# Substitutions in a minibinder against a DUF357 protein

The target is a DUF357 domain-containing protein from Candidatus Bathyarchaeota.

Target sequence: MSLDQLVSKYIVSAEHVFDNIEVAKSSVNADVDSVKKVLEFAKAYLEDAKYYRTKKELHVSLTSIAYCEGLLDALRLLGAVKFEWPARRKKKREK

Starting binder: QKAIEKLEEAHEEMGKMKEAFAERIKEISENNDDDDDVEELIEEAVTVFRKMVARYIIKVLLQ

Folding the sequences together gives this model.
Amino acid sequence: MSLDQLVSKYIVSAEHVFDNIEVAKSSVNADVDSVKKVLEFAKAYLEDAKYYRTKKELHVSLTSIAYCEGLLDALRLLGAVKFEWPARRKKKREK
Amino acid sequence: QKAIEKLEEAHEEMGKMKEAFAERIKEISENNDDDDDVEELIEEAVTVFRKMVARYIIKVLLQ
């Protein structure tokens, strides 16, 4: 899988997360305003990743989407949001 | 509130880590001709970076 295809896979994965993400009703470890701010950062980085991919800046695009995923993982690990990463077929299983 | 300001400062400070990550991806892409090797190395790098970002943001949010 090429770098462009990897970037596309990560972007599609993050788009699915934003379509299905649920914000927790109870405050477990972080206040709601901070959670919303992190979600805003994550969405902005998703849009940056799509932009940089169209400019063929694939290393910047990948960095943007990896950072987006890190922000989303932080919120999921804190219990502030609920989502699952979509299942992806990886060539590692063909070994 | 102050947590939001700390998030914005943390976001800016992550710039150096983002640059280092991008440079690593460029190195992987330039030094490997096999797409399966490139994919494996990049996915490992993404996993490490994603976890590092998450841990840092969690620390900021829990302050």

All structures and binding outcomes here are computed predictions, and none has been measured in an experiment.

1. Following A3R+A22E, the binder is predicted to bind about as tightly as the starting design. Both alanines lie in its first helix and only graze the target. R3 gains a salt bridge to target D31, and E22 rests against target H59, V60 and T63, while binder I25 loses target L3. The new contacts bring no net benefit, so the starting design is kept.

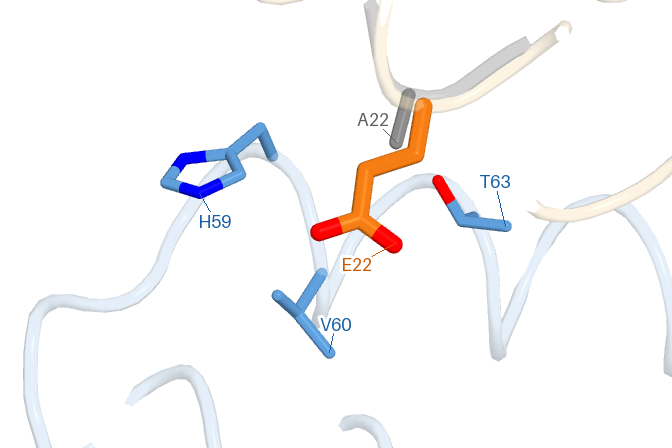
A22E beside target H59, V60 and T63, with the old side chain gray, the new one orange and target residues blue. The close-ups each come from a single predicted structure, whose polar contacts are dashed; the description keeps to bonds found in a majority of the models.

2. The I42K+I57L mutant is expected to bind far more weakly than the starting design. Both positions, in the second helix, keep their partners: target L6 for K42, and target L71 and A74 for L57. Elsewhere, the binder loses contacts with target M1 and D33, and its E39 leaves target L6. A charge against leucine may be costly, as may the altered branching at 57, but the two effects cannot be separated.

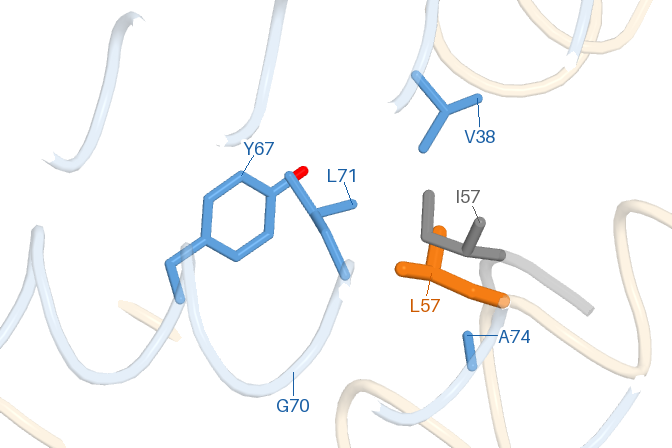
I57L with target Y67, G70, L71 and A74.

3. With E39L, predicted binding is about as strong as before. The second-helix glutamate lies against target M1 and L6, whereas leucine meets M1, S2 and L3. Binder I42 gains target L3 as binder I25 loses it, so the extra hydrophobicity seems merely to rearrange contacts around the target's N-terminus.

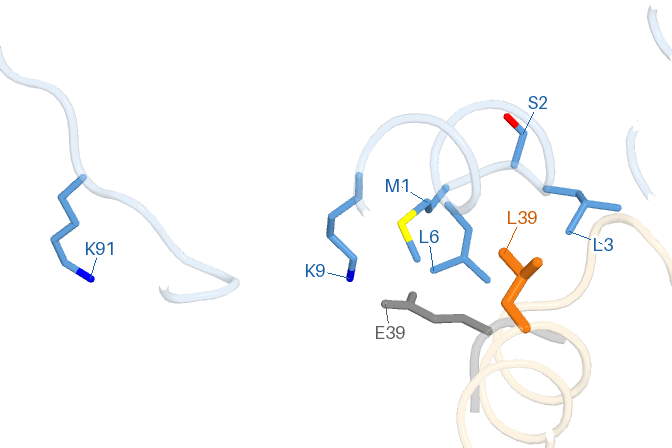
E39L among target M1, S2, L3 and L6.

4. Relative to the starting design, V46A is computed to bind about the same. The valine, midway along the second helix, touches target Y10 and L62, while alanine hardly reaches Y10. Binder R50 loses its salt bridge to target D73, but binder I42, R50 and V53 gain contacts with target L62, A66 and L71, respectively, which may compensate.

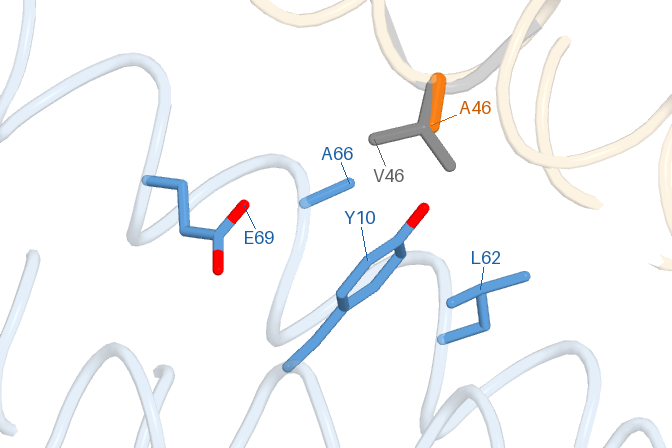
V46A with target Y10, L62 and A66.

5. The I4Y mutant is modelled as neither a stronger nor a weaker binder than the starting design. Near the beginning of the first helix, isoleucine rests on target D33 and K37, but tyrosine finds no stable partner. Those contacts with charged residues appear to contribute little.

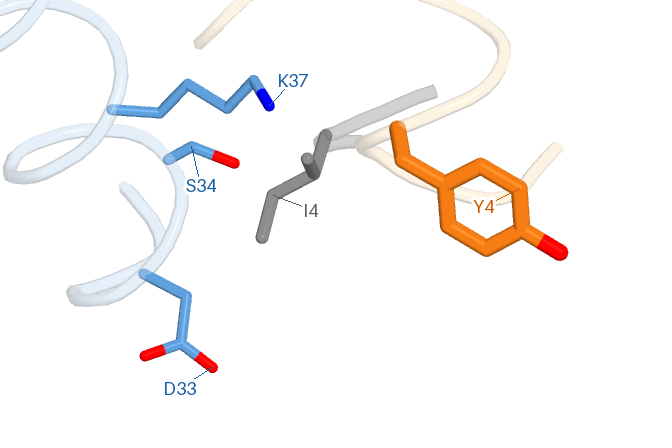
I4Y near target D33, S34 and K37.

6. Following A22S, the binder is expected to hold the target about as tightly as before. Serine, like alanine, only brushes target H59 and T63, and its hydroxyl makes no hydrogen bond to them. Since glutamate is also tolerated here, the position appears permissive.

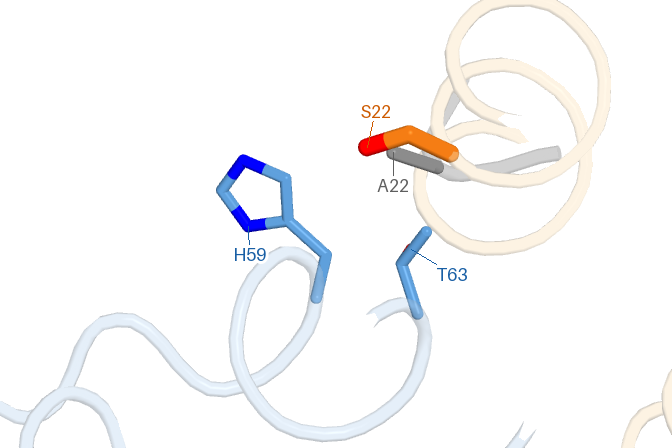
A22S beside target H59 and T63.

7. The L61A mutant is predicted to bind less avidly than the starting design. Near the end of the second helix, leucine spans target V38 and L78, whereas alanine keeps only a faint contact with L78. Binder L7 also loses target V38. The shorter side chain probably leaves this hydrophobic patch underfilled.

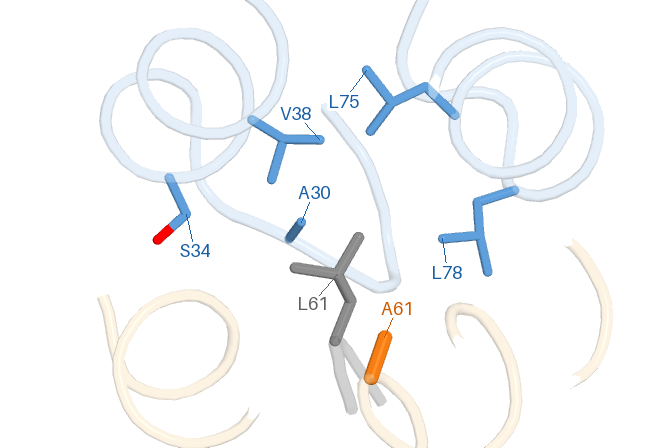
L61A with target V38, L75 and L78.

8. With K2S+M14I, predicted binding is stronger, and this mutant becomes the best design so far. Position 2, in the binder's N-terminal loop, has no lasting target contact with either residue. In the first helix, I14 lies against target Y67 just as methionine does. A less flexible hydrophobic side chain may suit that ring, but the contacts do not explain the gain, and neither substitution is tested alone. Both are carried forward.

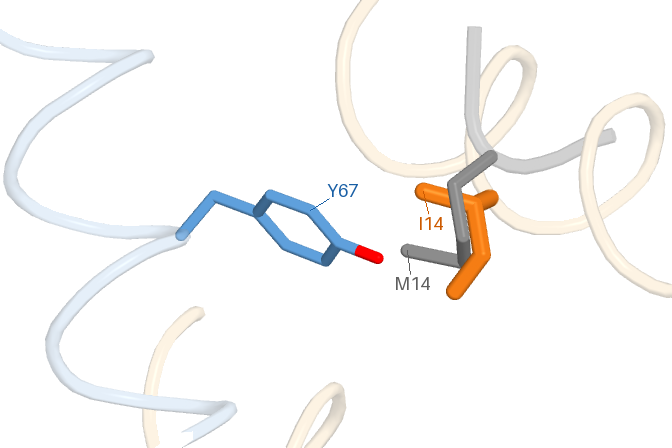
M14I against target Y67.

9. Relative to the best design so far, E43D+L61R is computed to bind much worse. In the second helix, D43 keeps the salt bridge to target K9 and trades contact with target L6 for a hydrogen bond to target Y10. R61 only skims target N29, A30, D31 and L78, where leucine sits firmly on L78. Losing that hydrophobic contact is a plausible cause, consistent with L61A, although E43D may contribute.

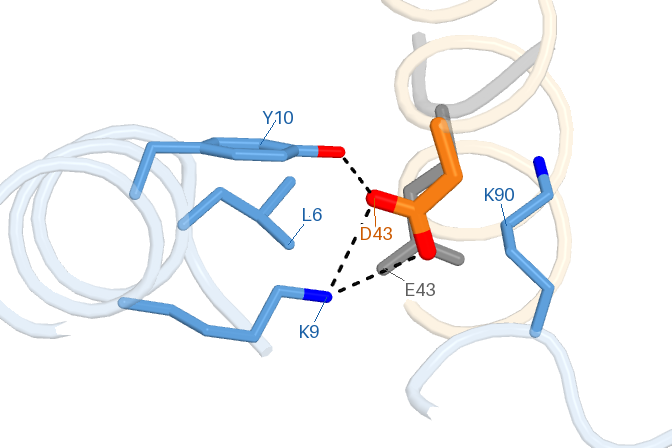
E43D with target L6, K9 and Y10.

10. The E43A mutant, built from the best design so far, is predicted to be neither stronger nor weaker. Alanine gives up both the contact with target L6 and the salt bridge to target K9, leaving a slight touch on target Y10. Binder K26 gains target H59. The salt bridge appears dispensable, which adds to the suspicion that L61R drives the loss in mutant 9.

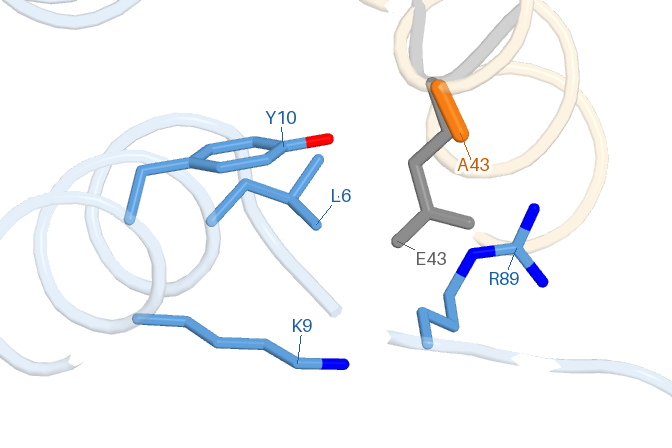
E43A near target L6, K9 and Y10.

11. Following I4E+K18S, the binder is predicted to bind less tightly than the best design so far. In that design I4 touches target K37, V38 and F41, while E4 scarcely reaches K37. K18, further along the first helix, hydrogen-bonds to target Y45 and lies along target T63 and Y67, whereas serine only grazes T63. The earlier tolerance of I4Y points toward K18S as the cause, but I4 has more hydrophobic partners in this background, so both may matter.

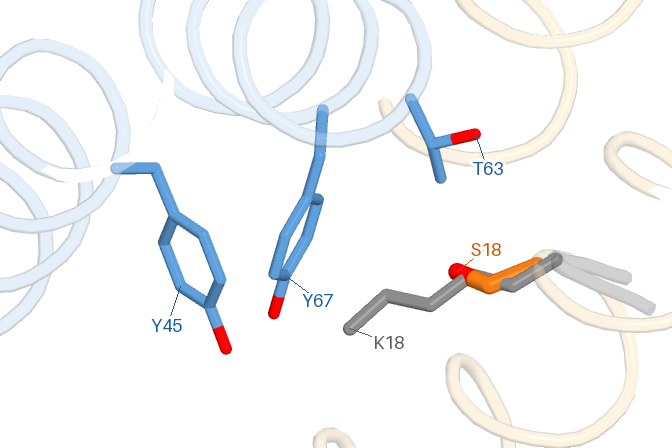
K18S with target Y45, T63 and Y67.

12. The F49D mutant is expected to bind about as well as the best design so far. In the second helix, phenylalanine covers target A66 and Y67. Aspartate loses A66 but stays against Y67 and hydrogen-bonds to it, while binder E8 gains a salt bridge to target K37. These polar interactions may offset the loss of the ring and of several contacts elsewhere.

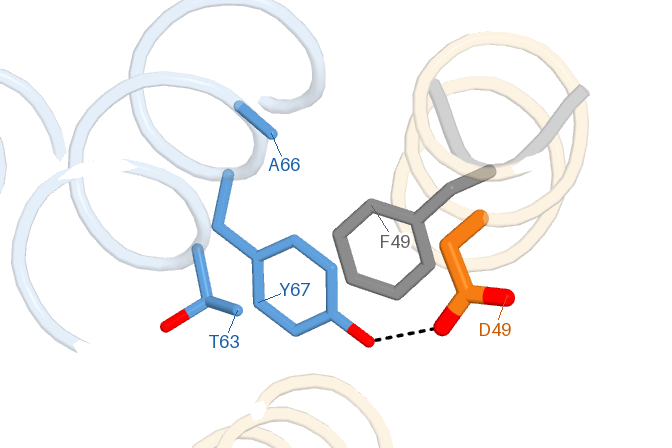
F49D beside target T63, A66 and Y67.

13. With I4V+R50K, predicted binding stays at about the level of the best design so far. V4 retains target K37 but loses V38 and F41. In the second helix, R50 forms salt bridges with target E69 and D73, whereas lysine keeps only the E69 bridge and lies against target A66 and G70. One bridge to this acidic patch seems sufficient.

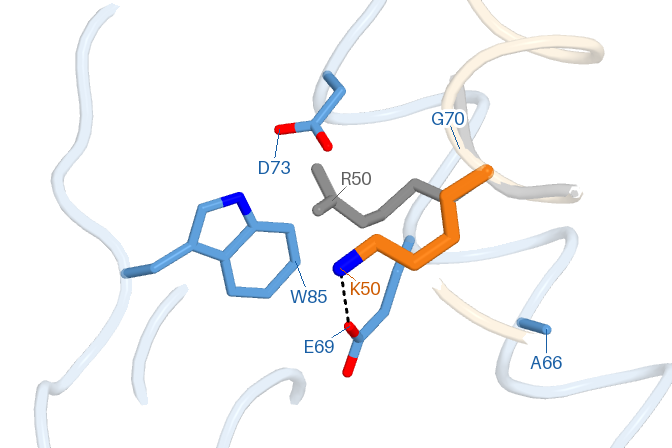
R50K with target A66, E69, G70 and D73.

14. Relative to the best design so far, D36W is computed to bind about the same. Early in the second helix, aspartate has only a marginal contact with target M1, and tryptophan an equally marginal one with target K95. The large ring apparently finds no surface to bury itself against.

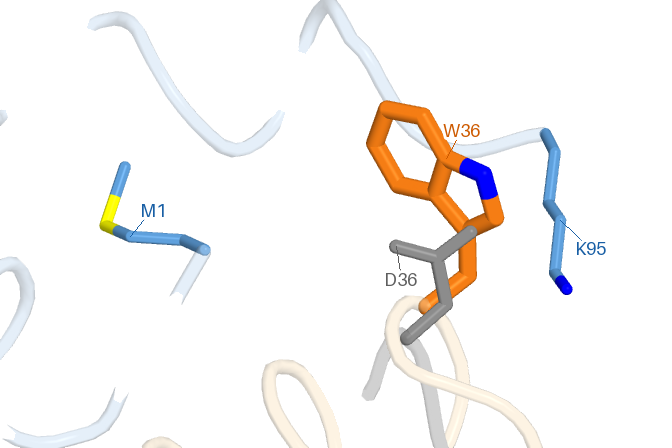
D36W with target M1 and K95.

15. The F21N+I58L mutant is modelled as a weaker binder than the best design so far. In the first helix, F21 covers target L62, T63 and A66, while asparagine retains only T63, with a hydrogen bond. In the second, L58 keeps target L77 and L78 but loses the contact that isoleucine makes with target A74. Binder K18 also leaves target Y67. Both substitutions reduce hydrophobic coverage, and either could account for the loss.

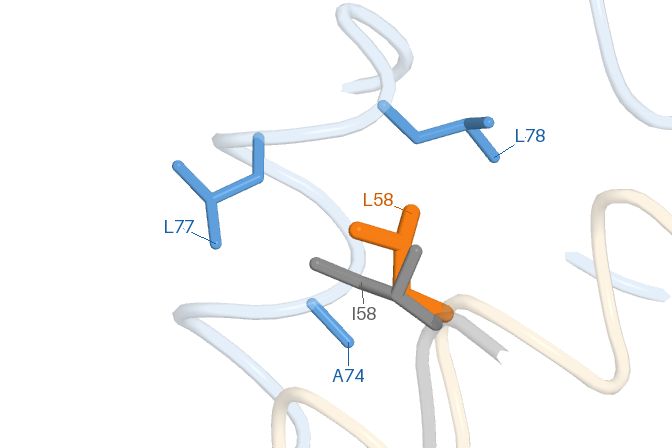
I58L with target A74, L77 and L78.

16. Following V46A+A54F, the binder is expected to bind far less tightly than the best design so far. The mutant has no reliably predicted placement on the target, so its contacts cannot be read. Before the change, V46 meets target Y10 and L62, and A54 sits against target D73 and A74. V46A alone is tolerated in the starting design, which suggests that phenylalanine is too bulky for the close approach of the helices at 54.

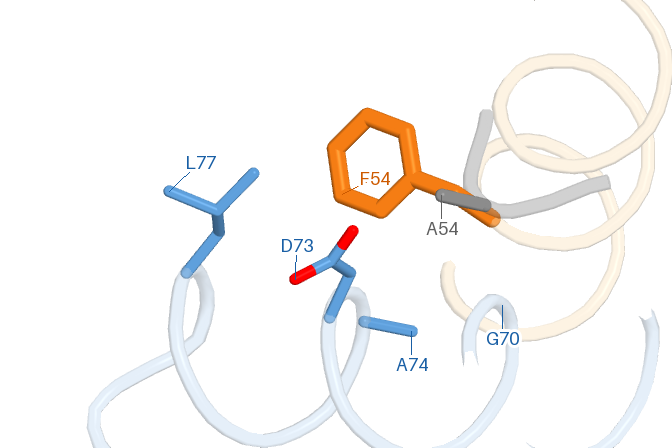
A54F with target G70, D73, A74 and L77.

17. The V46G mutant is predicted to bind about as avidly as the best design so far. Glycine gives up the contacts with target Y10 and L62, and binder R50 loses its bridge to target D73. The valine side chain appears unnecessary, strengthening the inference that A54F disrupts mutant 16.

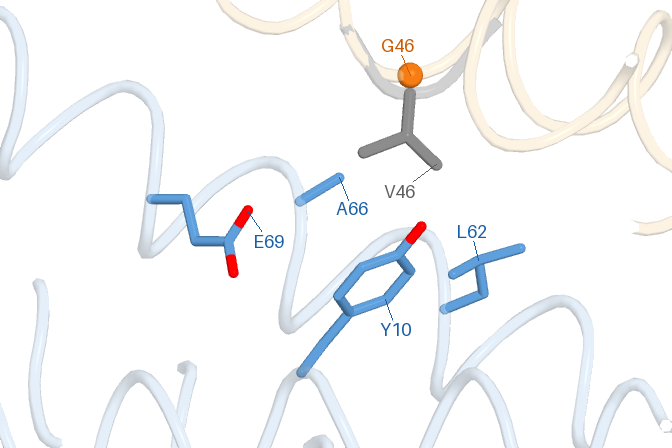
V46G near target Y10, L62 and A66.

18. With L7I, predicted binding is stronger than for the best design so far, and the substitution is kept. In the first helix, isoleucine contacts the same target residues as leucine, V38 and F41, while binder I4 loses target K37. The β-branched side chain may fit this hydrophobic surface better, though the contacts alone do not show why.

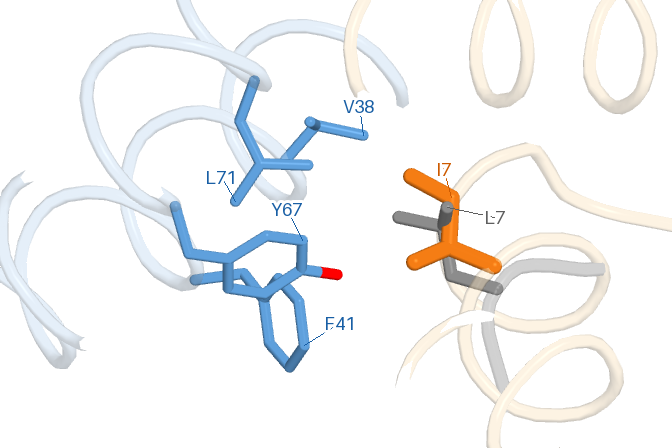
L7I with target V38, F41, Y67 and L71.

The best design overall is mutant 18, which carries K2S+L7I+M14I. It is predicted to bind far better than the starting design, with a confidently modelled interface.

Final binder: QSAIEKIEEAHEEIGKMKEAFAERIKEISENNDDDDDVEELIEEAVTVFRKMVARYIIKVLLQ

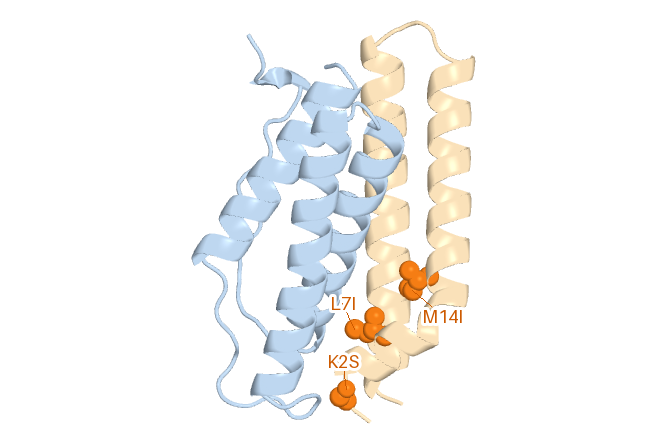
The final complex, with the target pale blue, the binder pale orange and side chains that differ from the start as orange spheres.

For this target, the predictions favor a largely hydrophobic face spread over both binder helices. On the first, they favor isoleucine at 7 against target V38 and F41, and isoleucine at 14 against target Y67, although the latter is tested only with K2S. Paired substitutions also support keeping binder K18, which reaches target Y45, and binder F21, which covers target L62, T63 and A66.

On the second helix, the predictions favor leucine at 61 against target L78 and a small residue at 54 against target D73 and A74. Binder I42, I57 and I58 are best retained, though each is changed only in a pair. Binder positions 22, 36, 39, 43, 46 and 49 tolerate the replacements tried, as does 50 with lysine, and extra peripheral contacts bring no predicted gain. The changes to avoid are bulk at 54, a short or charged side chain at 61 and, less certainly, charge at 42 or small polar residues at 18 and 21.